Changes to an antibody Fv against a DUF424 domain-containing protein

The target was a DUF424 domain-containing protein from Candidatus Marsarchaeota group 2: MVNRFTSEEATYVVVCEEALVNKELEKGFFVDPRYFGGIQTDLDNALITAKEADYATLLGNRVVERAISLGICSPLSIRRIGKIMYAEVARV

The starting Fv, numbered sequentially along each chain, was: VH: EVQLVESGGGLVQPGRSLRLSCAASGFTISTSTMHWVRQVPGKGLEWVSGILLFGALTGYVKSVKGRFTISRDNAKNSLYLQMNSLRAEDTALYYCVKYTIIKDTGDTYLSWGQGTLVTVSS VL: DIQMTQSPSTLSASVGDRVTITCRASQSVSDFLAWYQQKPGKAPKFLIYKASNLGRGTPSRFSGSGDGTEFSLTISSLQPDDFATYYCLEDSILPYTFGQGTKVEIK

A model of the two together, with the target as the first chain:
């Protein structure tokens, strides 16, 4: 699942594992499906989109694991909500 | 320049409701990670609620979940906290907070408003 | 949830002193720890991110160190402007957790 946002000076992408959308995660966090309408793509295409954005946020264990293997984010930058990994990356 | 201006605090009785507002300027709220953080007078800071992942993720601290609702209005560039069923322990100064990542360096930091005081007392 | 414990709670010092504040996490937060300064009646002010990186505009007398569960903030030569309360914040594991604060006051 991919959503792309453009603001005044930057592009933003969110990549979320499809199984997490519209679910309550651990610690009472909710993944809102309204932010993922209109774009479903395979994981590698989603991650290419995220790599090209000025800022990207990656949510889900498989998304983060694949992003690490592709060199899009560092294992040292990983954050968590309970057992679910997420990462924030910037194009520098 | 990032500016955050909170409003809507006041004195209310337990069981009542308040809606806090945060007017944002200098950035676009729709693409930002935003939080509410509260501070009991003379005590420490507690994260209350957040809209993260450009709005895709919302969360609440356990003590307010089910009673508080975070939201935003992109057209007004504003963040809100609807606080229902207020309790005495919700008495605090409530800050609107922006989480910032500087793209050139990867630096991360929080930007804070001035706070709006909520007092819940009989 | 993570517990963050700062020590000391209050620290009395003189201008020119070297002061060190510590923050301990109940589980590893890697290097996702920030330090904030707060003066009475003001919002917290950002100082250090990712344990050791000075924020823009943070004086060079401030330094941070640590990773995992043990972190410190050091002021190498205390200035009059540095008398304030200092907070650590972990942003590794949601929900984010602040330390309870360390007040640095004039001896």
């Amino acid at each position: 699942m991919v959503n792309r946002f453009t603001s005044e000076e930057a592009t933003y992408v969110v990549v979320c594992e499809e199984a997490l959308v519209n679910k309550e995660l651990e610690k009472g966090f909710f993944v809102d499906p309204r932010y993922f309408g209109g774009i479903q793509t395979d994981l590698d295409n989603a991650l290419i989109t995220a790599k090209e954005a000025d800022y990207a946020t990656l949510l889900g264990n498989r998304v983060v694991e694949r992003a690490i293997s592709l060199g899009i984010c560092s294992p040292l930058s990983i954050r968590r909500i309970g057992k679910i990994m997420y990462a924030e990356v910037a194009r520098v | 320049e990032v500016q955050l201006v909170e409003s809507g605090g006041g004195l209310v009785q337990p069981g009542r409701s308040l809606r806090l507002s945060c007017a944002a300027s200098g950035f676009t709220i729709s693409t930002s990670t935003m939080h509410w953080v509260r501070q009991v007078p003379g005590k420490g800071l507690e994260w209350v609620s957040g809209i993260l992942l450009f709005g895709a993720l919302t969360g609440y601290v356990k003590s307010v979940k089910g009673r508080f609702t975070i939201s935003r209005d992109n057209a007004k560039n504003s963040l809100y906290l609807q606080m229902n069923s207020l309790r005495a322990e919700d008495t605090a100064l409530y800050y609107c907070v922006k989480y910032t990542i500087i793209k050139d360096t990867g630096d991360t930091y929080l930007s804070w408003g001035q706070g709006t005081l909520v007092t819940v007392s009989s | 949830d993570i517990q963050m414990t700062q020590s000391p709670s209050t620290l009395s010092a003189s201008v020119g002193d070297r002061v060190t504040i510590t923050c301990r996490a109940s589980q590893s937060v890697s290097d996702f720890l920030a330090w904030y300064q707060q003066k009475p009646g003001k919002a917290p002010k950002f100082l250090i991110y990712k344990a050791s990186n000075l924020g823009r505009g943070t004086p060079s007398r401030f330094s941070g160190s640590g990773d995992g569960t043990e972190f410190s903030l050091t002021i190498s030569s205390l200035q009059p402007d540095d008398f304030a309360t200092y907070y650590c914040l972990e942003d590794s594991i949601l929900p984010y957790t602040f330390g309870q604060g360390t007040k640095v006051e004039i001896k």

All structures and binding changes here were computational predictions, not measurements.

1. The first mutant combined heavy-chain A56->P, L57->D and I102->D with light-chain F32->L. Predicted affinity decreased sharply, and no reliable pose emerged. Heavy-chain A56 had formed a backbone hydrogen bond with target D32, which proline might disturb. Its neighbour L57 had rested against target F29, F30 and I81, probably poor surroundings for a charge.

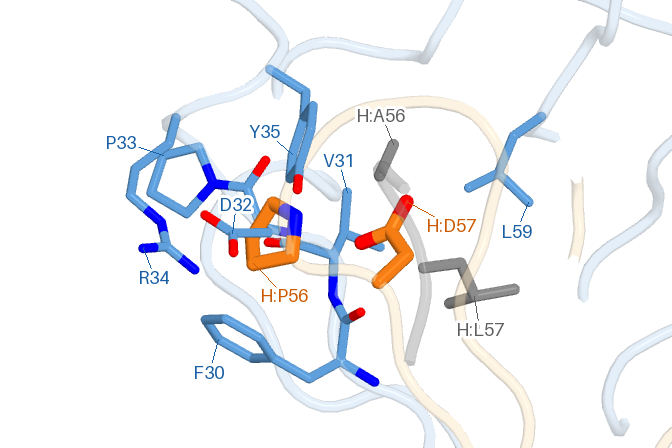
Heavy-chain L57->D and A56->P near target F30, D32 and Y35, with old side chains gray, new ones orange and target residues blue. Only one of the repeated predictions is pictured each time, with dashes for its possible hydrogen bonds; the text goes by what most predictions agree on, which may be fewer bonds.

2. With heavy-chain T28->V and L52->H and light-chain F32->T and L94->V, the modelled interface deteriorated. The pose shifted, and heavy-chain H52 hydrogen-bonded to target E88. Light-chain V94, however, lost leucine's contacts with target F29, I81 and Y86 and its backbone bond to R80, which may have outweighed that gain.

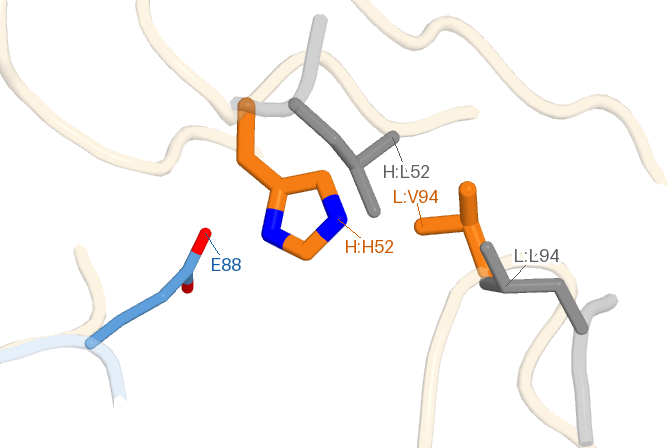
Light-chain L94->V and heavy-chain L52->H, shown with target E88.

3. Heavy-chain T31->S, L57->G, T58->I and I101->R brought a large decrease in predicted affinity, with no dependable pose. Glycine removed the side chain that had met target F29, F30 and I81. Heavy-chain T58 had paired backbones with target F30, so this stretch of CDR-H2 was plausibly sensitive.

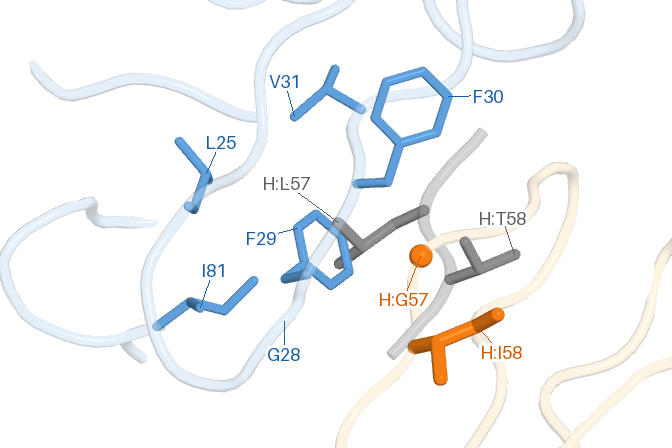
Heavy-chain L57->G and T58->I beside target F29, F30 and I81.

4. Next came heavy-chain T33->I, A56->V and T58->L with light-chain Y96->L. The modelled interface deteriorated severely and the Fv could not be placed reliably. Heavy-chain A56 and T58 had bonded to the target backbone at D32 and F30, while the other two positions had made little contact. Those contacts did not single out a cause.

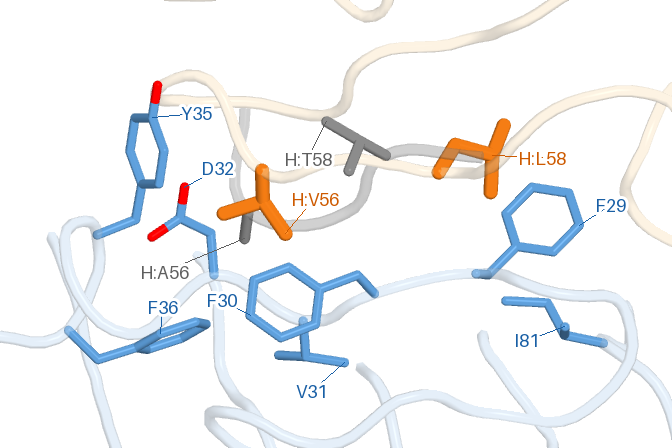
Heavy-chain A56->V and T58->L near target F30, D32, Y35 and F36.

5. For heavy-chain F54->G, L57->P and T58->I plus light-chain D91->N, predicted affinity decreased steeply, leaving the pose uncertain. Heavy-chain F54 had lain against target F5, Y12, V14 and T57, a largely hydrophobic patch that glycine could not cover. Proline may also have distorted CDR-H2.

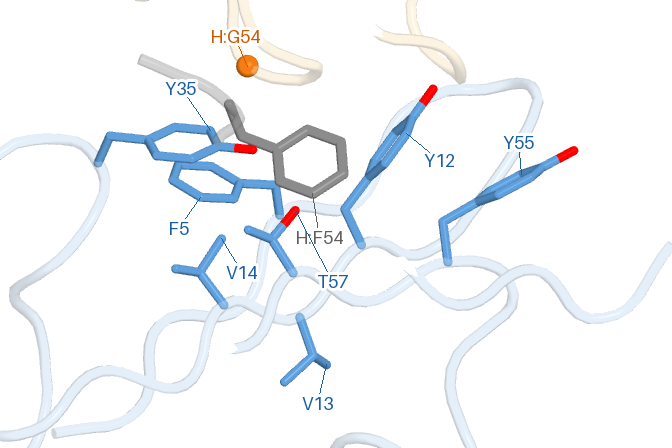
Heavy-chain F54->G facing target F5, Y12, V14 and T57.

6. This mutant carried heavy-chain T58->W and K103->M and light-chain F32->Q. Its modelled interface deteriorated greatly, without a credible pose. Heavy-chain K103 had touched target Y55, and light-chain F32 had leaned on target S77 and R79. Losing that ring, or adding bulk beside the backbone bond to target F30, could have contributed.

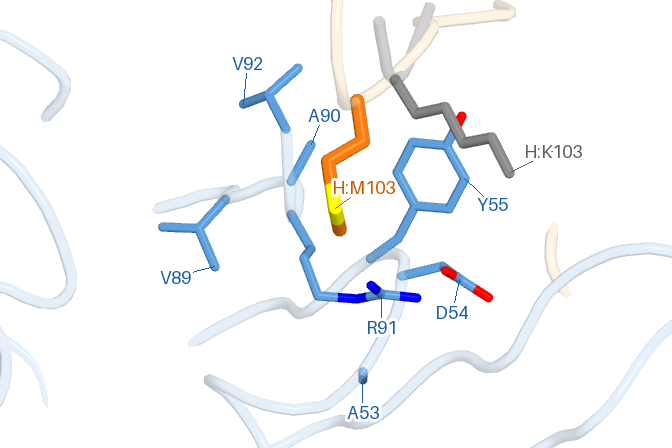
Heavy-chain K103->M near target D54, Y55 and V89.

7. Heavy-chain F54->Y, T58->H and G59->A were joined by light-chain S92->T. Predicted affinity again decreased sharply, and the pose was unresolved. Heavy-chain G59 had skimmed target G28 and F29, perhaps leaving little room for a side chain. Light-chain S92 had paired backbones with target R80. Whether tyrosine suited the patch around target F5 remained unclear.

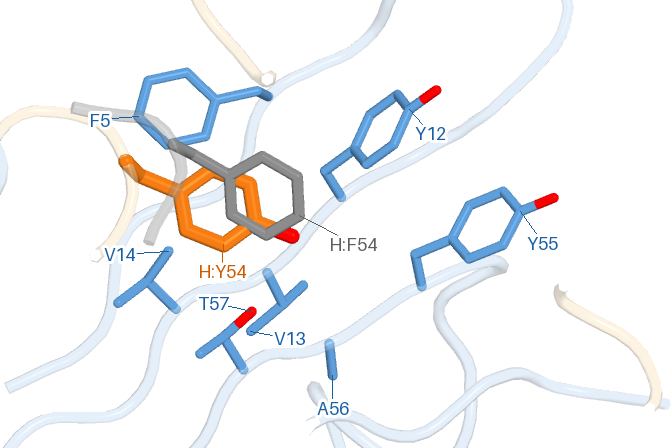
Heavy-chain F54->Y beside target F5, Y12 and V14.

8. When heavy-chain F54->G, A56->V and Y99->V accompanied light-chain L94->F, the modelled interface deteriorated. Heavy-chain V56 and light-chain F94 kept their predecessors' contacts, and the valine also reached target V14. The likelier costs were heavy-chain G54, which gave up the hydrophobic patch and only grazed target Y35, and V99, which lost the hydrogen bond to target R79.

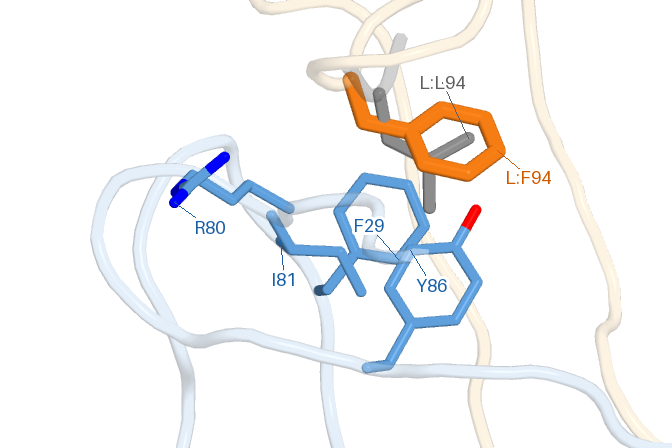
Light-chain L94->F among target F29, R80, I81 and Y86.

9. With heavy-chain Y99->R and I101->E and light-chain D91->P and S92->R, predicted affinity increased, and this mutant became the parent sequence. In a shifted pose, heavy-chain R99 formed a salt bridge with target E88 and a hydrogen bond to Y86. Heavy-chain E101, whose predecessor had touched target E88, formed a salt bridge with target R79. Light-chain R92 kept the backbone bond to target R80 and added a hydrogen bond to the I78 backbone, while light-chain P91 made no lasting contact. The new charge pairs may have offset both arginines' closeness to target R79 and the lost backbone bonds to target F30, D32 and R79, though no change was tested alone.

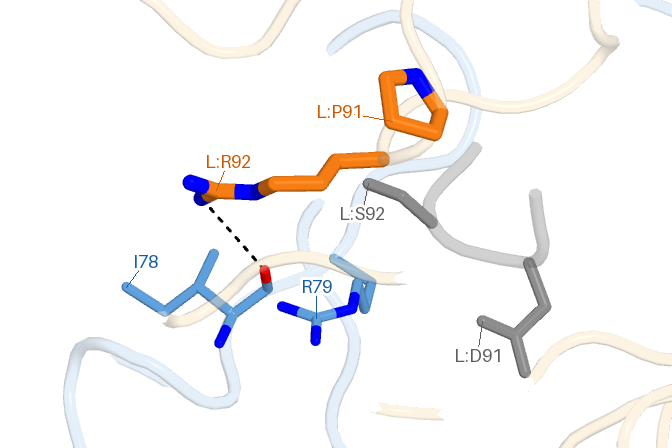
Light-chain S92->R and D91->P near target I78 and R79.

10. On this new parent sequence, heavy-chain L52->I, A56->N and G59->V made the modelled interface deteriorate drastically, with no trustworthy pose. Heavy-chain L52 had contacted target Y86, and A56 had contacted target F36. A differently branched or polar side chain might have fitted these rings poorly, and valine might have crowded target G28 and F29.

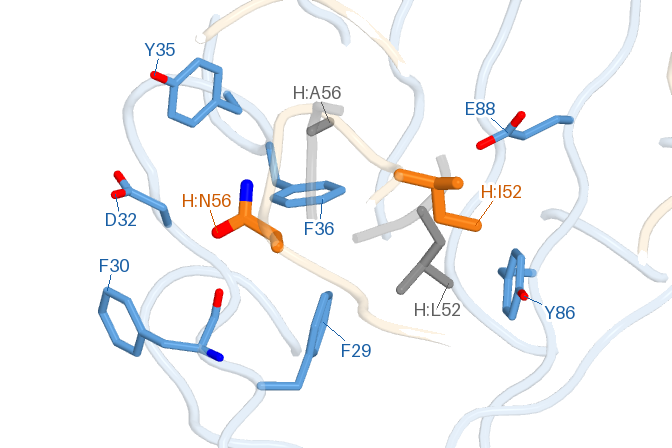
Heavy-chain L52->I and A56->N near target F36 and Y86.

11. Heavy-chain L52->I, F54->I and G59->S went in with light-chain R92->G. Predicted affinity decreased greatly and no pose was convincing. In the parent sequence, heavy-chain F54 had lain against target Y55, E88 and V89, and light-chain R92 along target R79. Both replacements offered less surface, probably part of the cost.

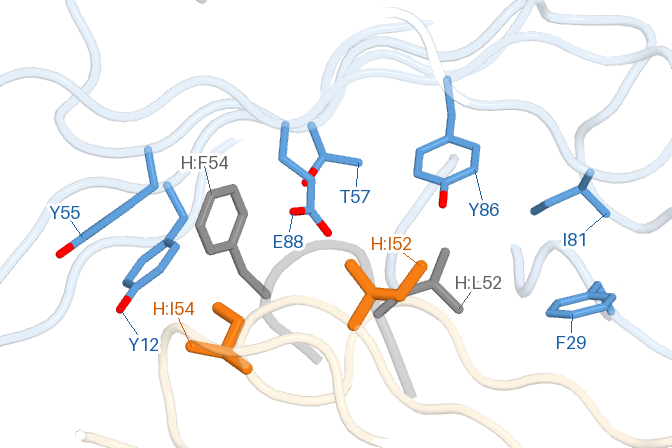
Heavy-chain F54->I and L52->I near target Y55, Y86 and E88.

12. After heavy-chain L52->Y, L53->I, G59->L and D107->T, the modelled interface deteriorated severely, and the placement was unreliable. Heavy-chain L53 had nestled among target F36, T57, Y86 and E88, with its backbone bonded to T57 and E88. Reshaping it while enlarging heavy-chain positions 52 and 59 may have spoiled a close fit.

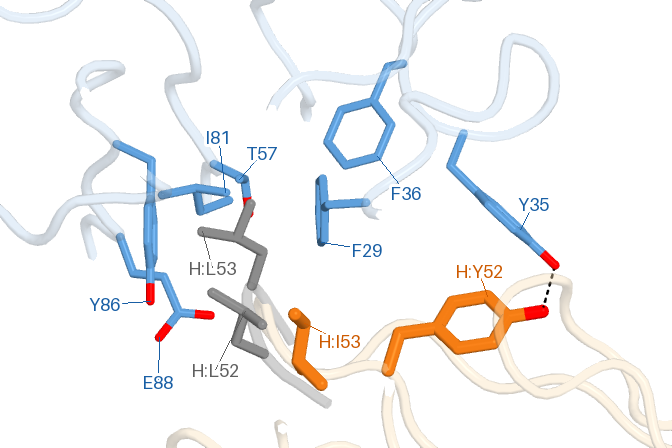
Heavy-chain L53->I and L52->Y beside target F36, T57, Y86 and E88.

13. Heavy-chain T33->N, L53->S and D104->N with light-chain R92->E decreased predicted affinity. Heavy-chain N33 preserved a hydrogen bond to target E88. Light-chain E92 replaced the like-charge approach to target R79 with a salt bridge but lost the bond to the I78 backbone. Heavy-chain S53 no longer reached target F36 or Y86, suggesting that the added charge pair could not repay the lost packing.

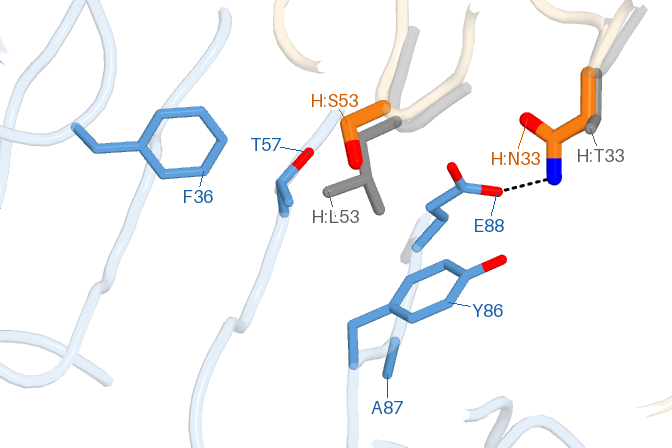
Heavy-chain L53->S and T33->N near target T57, Y86 and E88.

14. Here the changes were heavy-chain L52->G and R99->K and light-chain R92->S and L94->F. A large decrease in predicted affinity followed, with no settled pose. Glycine removed the side chain touching target Y86, and lysine might not have reproduced arginine's bonding to both target Y86 and E88. Light-chain F94 had kept its contacts in mutant 8, though in the earlier pose.

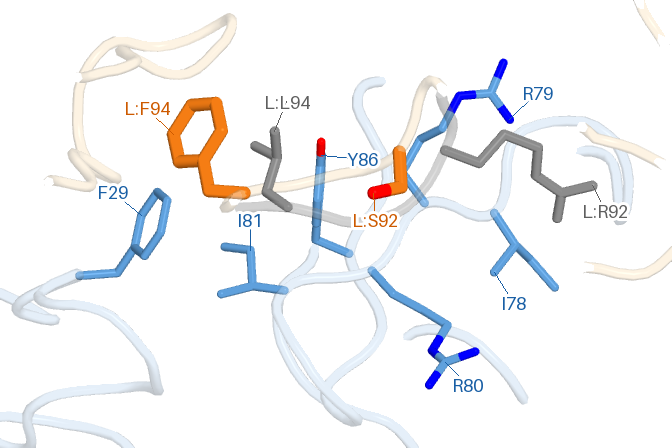
Light-chain R92->S and L94->F near target F29, R79 and R80.

15. Heavy-chain T31->A, L53->R, T58->L and G106->V left the modelled interface greatly deteriorated and the pose in doubt. Heavy-chain T31 had touched target Y55, and the G106 backbone had bonded to target R79. Arginine brought length and charge to the leucine's site by target F36 and Y86, possibly too much despite the nearby E88.

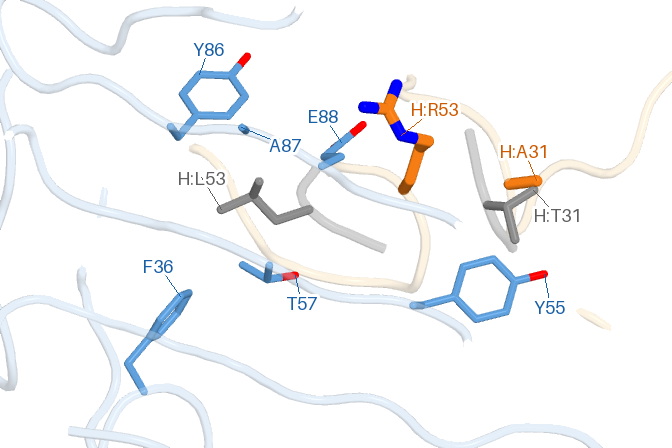
Heavy-chain L53->R and T31->A near target F36, Y55, Y86 and E88.

16. With heavy-chain L57->V and G106->R and light-chain I93->L, predicted affinity increased, and these changes were kept. Heavy-chain V57 stayed on target F29 and exchanged F36 for V31. Heavy-chain R106 hydrogen-bonded to target S74 in place of glycine's backbone bond to R79, and light-chain L93 extended from target R80 to G82. Heavy-chain F54 regained target F5, while L53 left target E88 and returned to L59. The gain could not be assigned to one change.

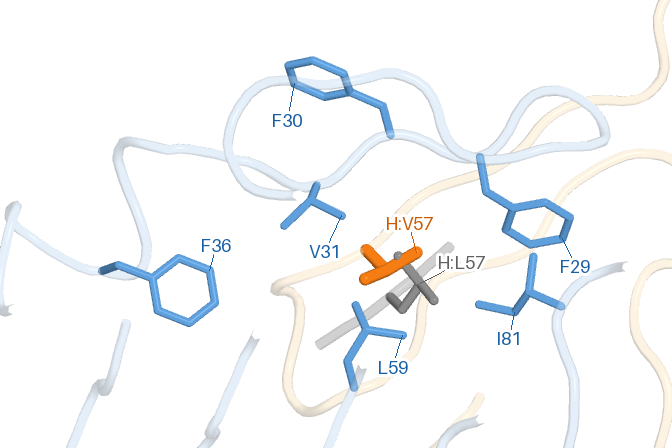
Heavy-chain L57->V among target F29, V31 and F36.

Mutant 16 was the best design overall, with a confidently modelled interface and a predicted affinity far above the starting design's. It carried heavy-chain L57->V, Y99->R, I101->E and G106->R and light-chain D91->P, S92->R and I93->L.

Its sequence was: VH: EVQLVESGGGLVQPGRSLRLSCAASGFTISTSTMHWVRQVPGKGLEWVSGILLFGAVTGYVKSVKGRFTISRDNAKNSLYLQMNSLRAEDTALYYCVKRTEIKDTRDTYLSWGQGTLVTVSS VL: DIQMTQSPSTLSASVGDRVTITCRASQSVSDFLAWYQQKPGKAPKFLIYKASNLGRGTPSRFSGSGDGTEFSLTISSLQPDDFATYYCLEPRLLPYTFGQGTKVEIK

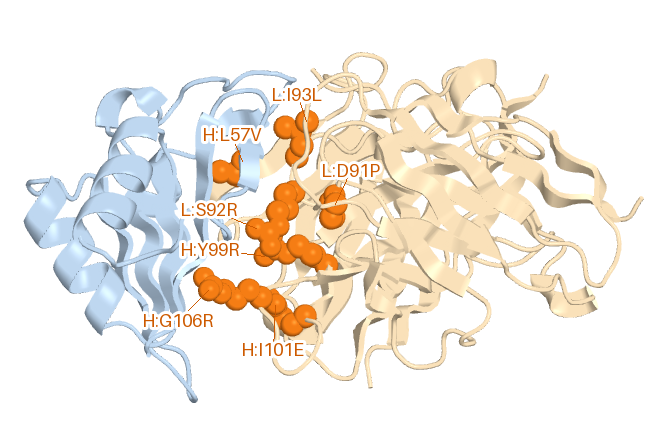
The final complex, with the target pale blue, the binder pale orange and side chains differing from the start as orange spheres.

For this target, the predictions favored a hydrophobic CDR-H2. Heavy-chain F54 covered target F5, Y12 and V14, heavy-chain L52 and L53 met target Y86, and a compact nonpolar heavy-chain residue 57 rested on target F29. Backbone bonds joined heavy-chain A56, T58 and Y60 to target D32, F30 and G28. Light-chain L94 also covered target F29, and it and light-chain R92 bonded to the target backbone at R80.

Among the polar contacts, the predictions favored arginine at heavy-chain 99 opposite target E88, and long hydrogen-bond donors at heavy-chain 106 and light-chain 92 reaching target S74 and L76. Heavy-chain K65 and light-chain D1 paired with target E24 and K27. Heavy-chain E101 was less clearly useful, since it ended near target E88 without its earlier salt bridge.

The predictions argued against shrinking heavy-chain L53 or F54, putting aspartate, glycine or proline at heavy-chain 57, and replacing heavy-chain L52, T58 or G59. Because every mutant combined several changes, these preferences remained inferences.